Biochemist: The site on this PAS domain-containing protein from Yoonia mixes acidic helical surface with nonpolar side chains and a strand. How does a minibinder cover the greasy parts while satisfying charges and backbone groups that would otherwise face water?

The target sequence is: MQSNDETTQKPAPEAIPLDHPHLVALERYWQSLRKTETVPQRIAMNPSAIESVLPHAFILQRVAAGTARFRVAGQRIHDLLKMDPRGMPFSTLFQQQTHDDLRELTEAAFADPAIVGLPLVSDGGVLRPGLSGALLLLPMRDTAGETTRLLGAFVTGDHASRRPRRFRIALDQATRVDPLGPKRPVMTLLNTPPDRIEKGPDTPSRPALKLVVNNG

The starting binder, 89 residues long, is: MDVELTYGEVKVYVRVTPDSVEIYVEEDGKLVRAEVLIARKGLERGFMVLKTENWMIVARVENGKVVSALVGRIEDGVLTLKRSKVKNL

Modelled complex:
């Protein structure tokens, strides 16, 4: 009696969790840099402190709302794209139909600012298996105090493709959008001295403030 | 600004005025006001990020209207996002 339940299809790749050791290590380092600030300065980084993560790591520079380009990228990013990613748009890692989602989530990382963690999938076909990935974005300030950099890492399952891989964001899987800064409302800072002293996402909440943000 | 957003079959209503942000969630025939914990917004142009205990909204705003949005549900500390339908009211 033969079983017909077996196929020659490759198994679907396992999802890569957002608590993958390389992502956790990068975030732990980033937390050590931010100390009492909402986000750390880019210039405070010492790459030797994250040597095991460097092949997966990258730095993005904001070029417009929700868009960024690679300034620095590790070898694994190069291997996935089959090209030098420096100077290329961050969206180059992604399938075109996911670019709107990427724009919104990238801008949340810059503008909130927020920690963003994303499950990624590069779908397979008859000729090659699917590939899972996980992405972490950690905001950083430039010397002018603006959040114009993202420190990131991108981990994937095993791959041996000669062709470039492009990913979609698997939004229906667990994601992470962690706003940084105080949990109470942030005051509007139009033409007044900015409040640069509000720091840390774990500052105890204060009951006396309501969130009012008016960009009128 | 009043907008209806979705997360699957769940409807999420957002009312934004210069002084306030209100969020109401309609699920299984029940309409419940959600306490807004975080709101960052660009009312005319920009991004709007809203968070409650159980929900996250990331929306792009143009000309005083929501043009696209992601809505997320937080359950047991786990956030899942969906692309939302957008109905400006």
């Amino acid at each position: 009696m033969q079983s017909n339940d077996e196929t020659t299809q490759k198994p679907a790749p396992e999802a890569i969790p957002l608590d993958h050791p390389h992502l956790v290590a990068l975030e732990r380092y980033w937390q050590s840099l931010r100390k009492t600030e909402t986000v750390p300065q880019r210039i405070a980084m010492n790459p030797s402190a994250i040597e095991s993560v460097l092949p997966h790591a990258f730095i993005l520079q904001r070029v417009a709302a929700g868009t960024a380009r690679f300034r620095v990228a590790g070898q694994r990013i190069h291997d996935l794209l089959k090209m030098d990613p420096r100077g290329m748009p961050f969206s180059t890692l992604f399938q075109q139909q996911t670019h709107d989602d990427l724009r919104e989530l990238t801008e949340a990382a810059f503008a909130d600012p927020a920690i963003v963690g994303l499950p990624l999938v590069s779908d397979g076909g008859v000729l090659r298996p699917g590939l899972s990935g996980a992405l972490l974005l950690l905001p950083m300030r430039d010397t002018a105090g603006e959040t114009t950099r993202l420190l990131g890492a991108f981990v994937t399952g095993d791959h041996a493709s000669r062709r470039p891989r492009r990913f979609r964001i698997a939004l229906d899987q667990a994601t992470r959008v962690d706003p940084l800064g105080p949990k109470r409302p942030v005051m509007t800072l139009l033409n007044t001295p900015p409040d640069r002293i509000e720091k840390g996402p774990d500052t105890p909440s204060r009951p006396a403030l309501k969130l009012v943000v008016n960009n009128g | 600004m009043d907008v209806e957003l979705t997360y699957g079959e769940v409807k999420v209503y957002v009312r934004v005025t210069p002084d306030s942000v209100e969020i109401y969630v309609e699920e299984d025939g029940k309409l419940v006001r959600a306490e807004v914990l975080i709101a960052r917004k660009g009312l005319e142009r920009g991004f709007m990020v809203l968070k409650t205990e159980n929900w996250m909204i990331v929306a792009r705003v143009e000309n005083g209207k929501v043009v696209s949005a992601l809505v997320g549900r937080i359950e047991d500390g786990v956030l899942t996002l969906k692309r939302s339908k957008v109905k400006n009211l």

Structural biologist: It starts by laying several strands across the site. Binder Arg40 and Arg83 pair with target carboxylates, while binder Leu79 and Leu81 make backbone hydrogen bonds. Every structure and binding outcome here is predicted by computation, not measured.

Biochemist: What does Thr80Ser do to the binder?

Structural biologist: It comes out behind the start in the prediction. Thr80, in strand 9, rests against target Asp172, whereas serine only grazes that residue and its neighbours, and the pose shifts. Threonine's methyl group may help both packing and strand shape.

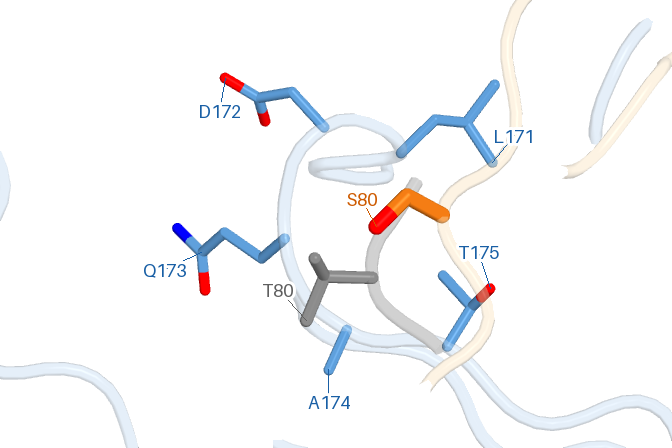
Thr80Ser beside target residues Leu171 to Thr175, with the old side chain gray, the new one orange and the target's residues blue. These views use one predicted model apiece and draw its polar contacts as dashes; a bond that most other predictions lack is treated as absent in the text.

Biochemist: And Val49Asn, in strand 6?

Structural biologist: The prediction puts it about level with the start. Valine hardly reaches target Asp112, while asparagine lies against it and forms a hydrogen bond. The cost of taking water from two polar groups may cancel that gain. Val49 stays.

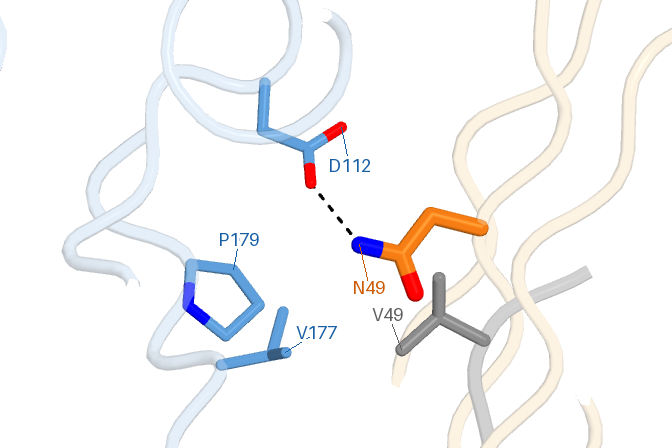
Val49Asn with target Asp112, Val177 and Pro179.

Biochemist: How does Leu79Ile fare in strand 9?

Structural biologist: It comes out far behind in the prediction. Leu79 pairs its backbone with target Thr175 and packs along Thr175, Arg176 and Val177. The variant has no reliable placement, so I cannot describe new contacts. Branching next to the backbone may spoil the fit.

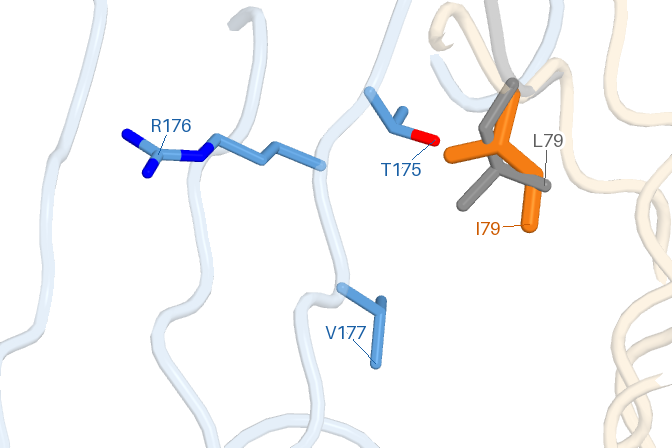
Leu79Ile overlaid on the earlier pose, with target Thr175, Arg176 and Val177.

Biochemist: What about Leu79Tyr at the same position?

Structural biologist: That also falls far behind, with no dependable predicted pose. A bulky phenol may not fit where leucine meets the target strand. Together, the two replacements suggest that shape matters here, beyond nonpolar surface alone.

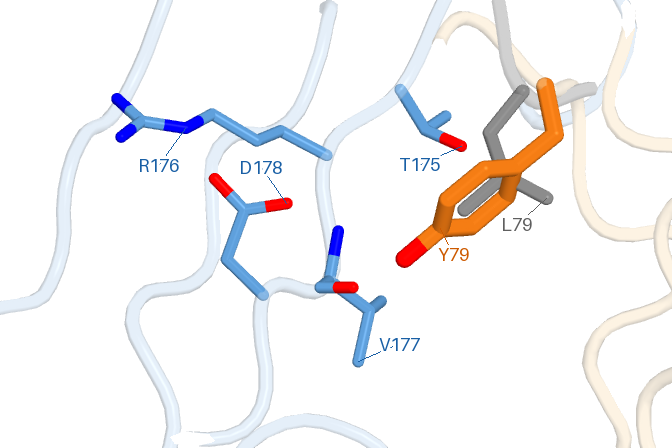
Leu79Tyr overlaid on the earlier pose, with target residues Thr175 to Asp178.

Biochemist: Further along that strand, what happens with Leu81Pro?

Structural biologist: The prediction places it far behind the start. Leu81 makes a backbone hydrogen bond with target Leu171 and sits against Leu171 and Thr175. The variant cannot be placed with confidence. Proline lacks an amide hydrogen and restricts the backbone, so it probably disrupts the pairing.

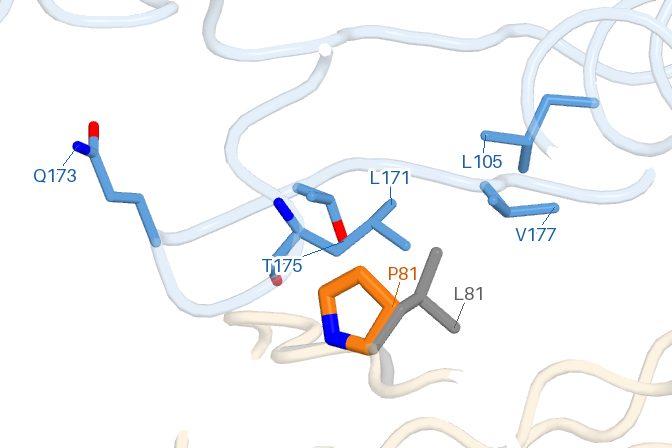
Leu81Pro on the earlier pose, near target Leu105, Leu171 and Thr175.

Biochemist: And Leu70Tyr, in strand 8?

Structural biologist: This variant comes out far behind in the prediction. Leu70 lies against Asp101 and Leu105 on the target helix, and with tyrosine no convincing arrangement emerges. The ring may crowd the helix or bury its hydroxyl without a partner.

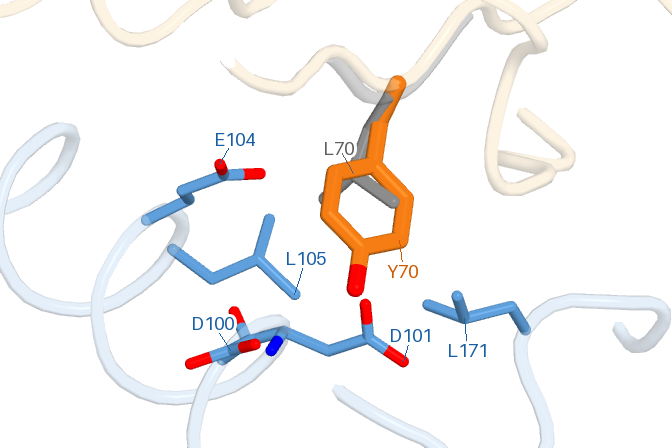
Leu70Tyr on the earlier pose, near target Asp101, Glu104 and Leu105.

Biochemist: What does Val58Ile do in strand 7?

Structural biologist: It comes out ahead in the prediction and becomes the current lead. Valine packs against target Glu104. In a shifted pose, isoleucine keeps that contact and also reaches target Ala108 and Val177. The extra carbon plausibly fills space between the target's helix and strand, while retaining the branching that suits a sheet.

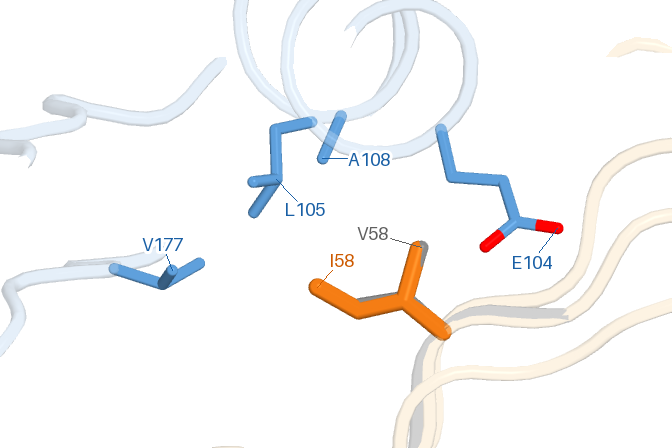
Val58Ile with the old binder laid onto the new pose, beside target Glu104, Leu105, Ala108 and Val177.

Biochemist: With Ile58 in place, how does Leu37Ile compare?

Structural biologist: It is about even with the current lead in the prediction, so Leu37 stays. This strand 5 leucine only brushes target Lys183 and Arg184, and isoleucine brushes just Arg184. There seems to be little to gain or lose between them.

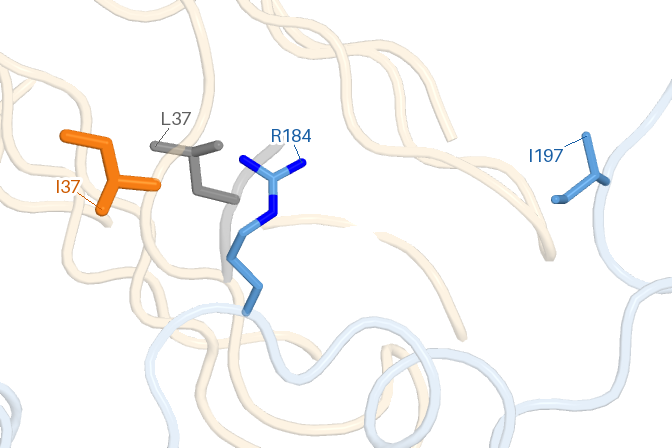
Leu37Ile with target Arg184 and Ile197.

Biochemist: What about Lys41Ile and Leu81Pro together?

Structural biologist: The pair lands far behind in the prediction, and neither is kept. In the current lead, Lys41 in strand 5 touches target Met187, and Leu81 bonds to the backbone of target Leu171. The variant has no trustworthy pose. Leu81Pro alone is already a large setback, so this says little about Lys41Ile.

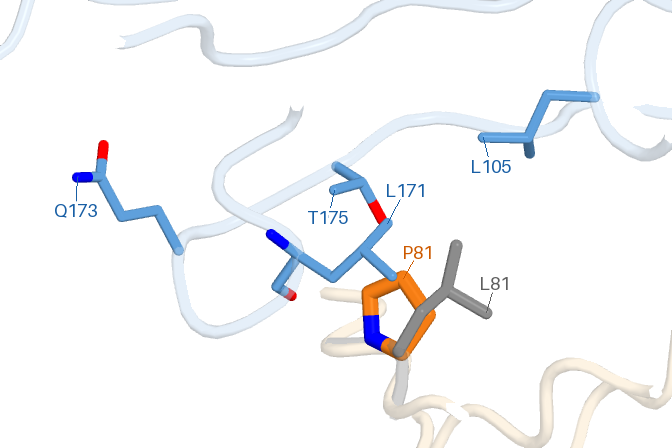
The Leu81Pro replacement on the earlier pose, with target Leu105, Leu171, Gln173 and Thr175.

Biochemist: And Ile38Phe with Arg40Phe, both in strand 5?

Structural biologist: Together they come out ahead in the prediction and join Ile58 in the current lead. Phe38 keeps isoleucine's contact with target Pro179 and adds Asp112. Phe40 gives up arginine's hydrogen bond to the backbone of target Asp112, but still lies against that residue and also covers Ala111.

As the pose shifts, binder Arg45 gains a salt bridge with target Glu107 and contact with Ala111, though it nears the like charge of target Arg62. Binder Phe47 leaves target Ala65, and binder Arg60 moves away from the positive charge of target Arg103. Broader packing and rearranged charges may both help, but neither replacement can take the credit alone.

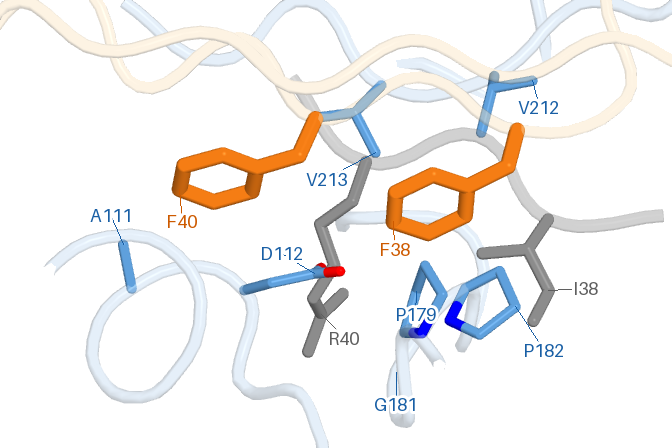
Ile38Phe and Arg40Phe with target Ala111, Asp112 and Pro179.

Biochemist: On that background, what does Lys41Ile do by itself?

Structural biologist: The prediction puts it ahead, and it is carried forward. Lys41 by now has no stable target contact, and isoleucine only skims target Val186. The pose shifts, and binder Leu79 loses a hydrogen bond to target Thr175, though their backbone pairing remains. These contacts do not explain the gain.

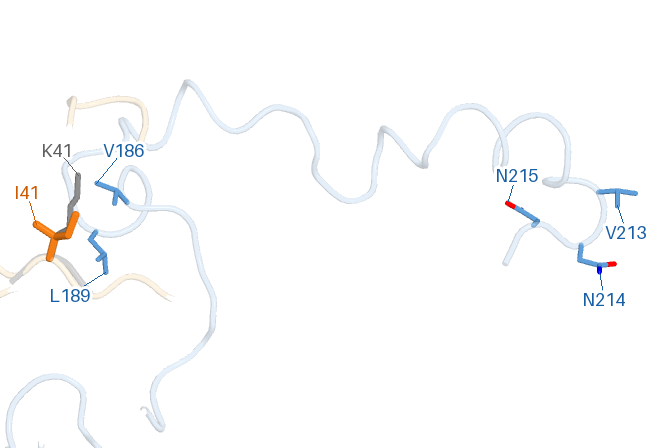
Lys41Ile with target Val186, Leu189 and Val213.

Biochemist: How does Phe40His compare?

Structural biologist: It comes out behind in the prediction, so Phe40 stays. Histidine hydrogen-bonds to the backbone of target Asp112 but loses phenylalanine's contact with Ala111. In the shifted pose, binder Leu79 regains its lost bond, while binder Phe47 and Leu81 lose packing against target Glu104 and Thr175, respectively. The packing appears to be worth more than the added hydrogen bonds.

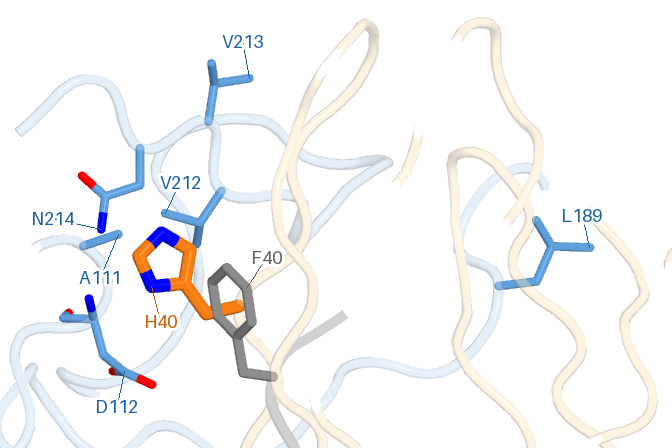
Phe40His with target Ala111, Asp112 and Leu189.

Biochemist: What happens with Arg83Pro, in strand 9?

Structural biologist: In the prediction it drops far behind the current lead. Arg83 forms salt bridges with target Asp101 and Glu104 and a hydrogen bond to the backbone of Asp100. The variant has no reliable pose. Proline offers neither the charge nor the donors, and may also distort the strand.

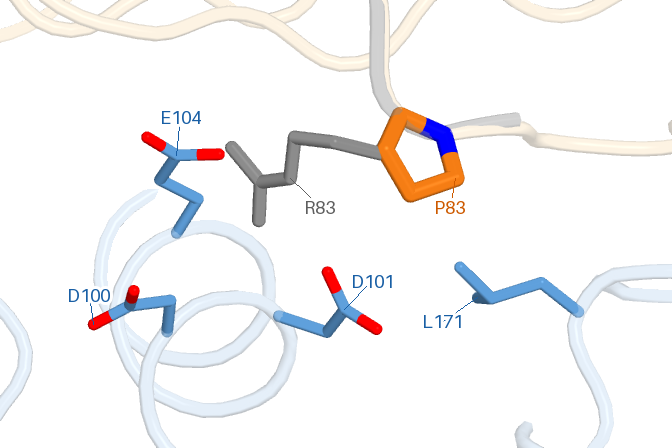
Arg83Pro on the earlier pose, with target Asp100, Asp101 and Glu104.

Biochemist: And Ile58Tyr?

Structural biologist: That comes out far behind in the prediction. Ile58 nestles against target Glu104 and Val177, whereas the tyrosine variant cannot be confidently positioned. A space that favors isoleucine over valine may still be too small for a phenol ring.

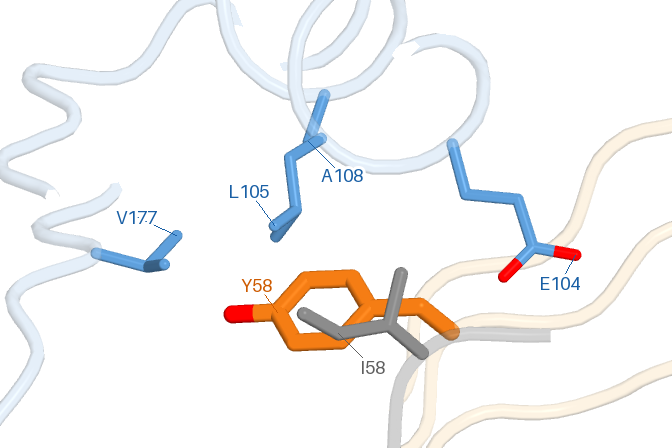
Ile58Tyr with target Glu104, Leu105, Ala108 and Val177.

Biochemist: What does Phe38His do?

Structural biologist: It moves ahead in the prediction, and His38 enters the current lead. The pose shifts, but histidine preserves phenylalanine's packing against target Asp112 and Pro179 and adds a hydrogen bond to Asp112. A polar ring plausibly suits this boundary between a carboxylate and a proline. Unlike histidine at binder position 40, it gains its bond without giving up packing.

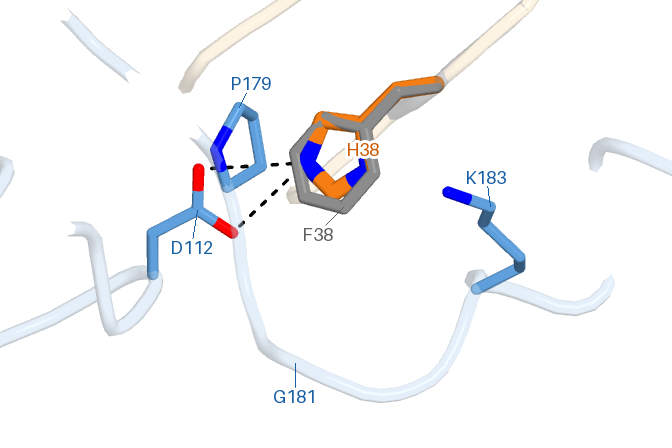
Phe38His with the old binder laid onto the new pose, beside target Asp112 and Pro179.

Biochemist: How about Tyr24Trp, in strand 3?

Structural biologist: The prediction is essentially unchanged, and Tyr24 stays. Tyrosine makes only glancing contact with target Glu198, and tryptophan has no persistent partner on the target. The position seems too peripheral for the larger ring to matter.

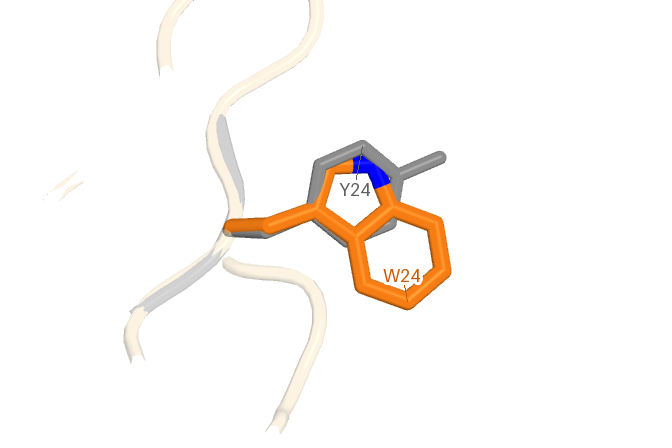
Tyr24Trp with the old binder laid onto the new pose and no target residue close enough to draw.

Biochemist: And Leu81Phe?

Structural biologist: It comes out about level in the prediction, so Leu81 stays. Phenylalanine keeps the backbone bond to target Leu171 and the packing against Leu171 and Thr175, and adds Val177. With the shift in pose, binder Ile58 reaches target Ala108 and binder Thr80 reaches target Gln173. The extra contacts bring no clear advantage. Set beside proline, this suggests that backbone pairing matters more here than side-chain size.

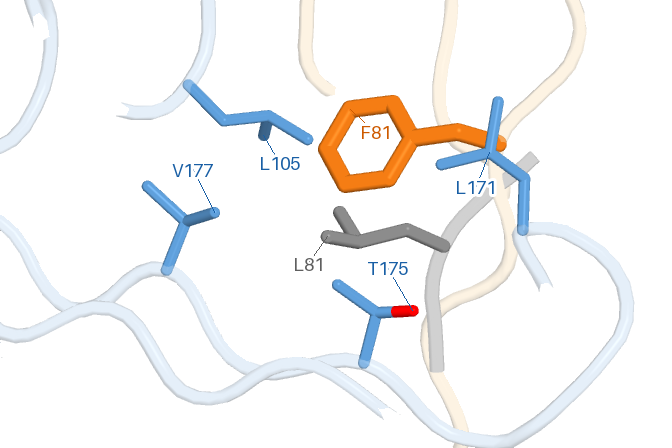
Leu81Phe with target Leu105, Leu171, Thr175 and Val177.

Biochemist: Which design stands highest overall?

Structural biologist: The one carrying Ile38His, Arg40Phe, Lys41Ile and Val58Ile relative to the start. It comes out far ahead of the starting design, with a confidently predicted interface.

Its sequence is: MDVELTYGEVKVYVRVTPDSVEIYVEEDGKLVRAEVLHAFIGLERGFMVLKTENWMIIARVENGKVVSALVGRIEDGVLTLKRSKVKNL

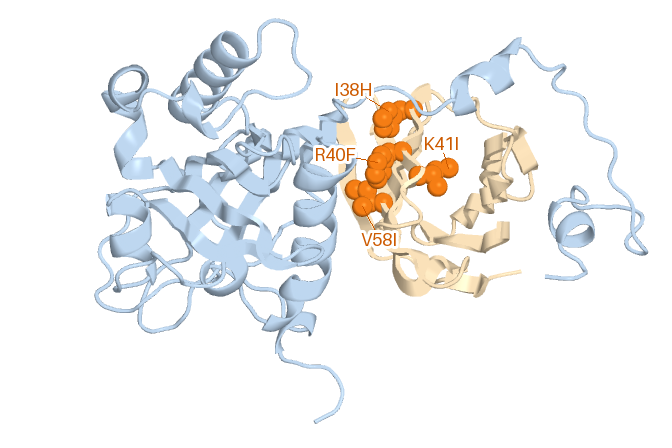
The whole final complex, with the target pale blue, the binder pale orange and side chains that differ from the start as orange spheres.

Biochemist: So what does this target want from a binder?

Structural biologist: The predictions favor an intact binder strand whose positions 79 and 81 pair with the backbone of target Thr175 and Leu171. They prefer leucine at 79 and threonine at 80, and accept leucine or phenylalanine at 81. Against the target helix they favor aliphatic side chains of moderate size, Ile58 and Leu70, with binder Arg83 meeting the charges of target Asp101 and Glu104.

Around target Asp112, they favor a ring that both packs and hydrogen-bonds at binder position 38, and a nonpolar ring at 40 that also covers target Ala111. Isoleucine is preferred over lysine at 41, for reasons that remain unclear. They argue against proline at 81 or 83, tyrosine at 58, 70 or 79, and isoleucine at 79. An added hydrogen bond is not enough by itself, and looks least promising when it costs existing packing.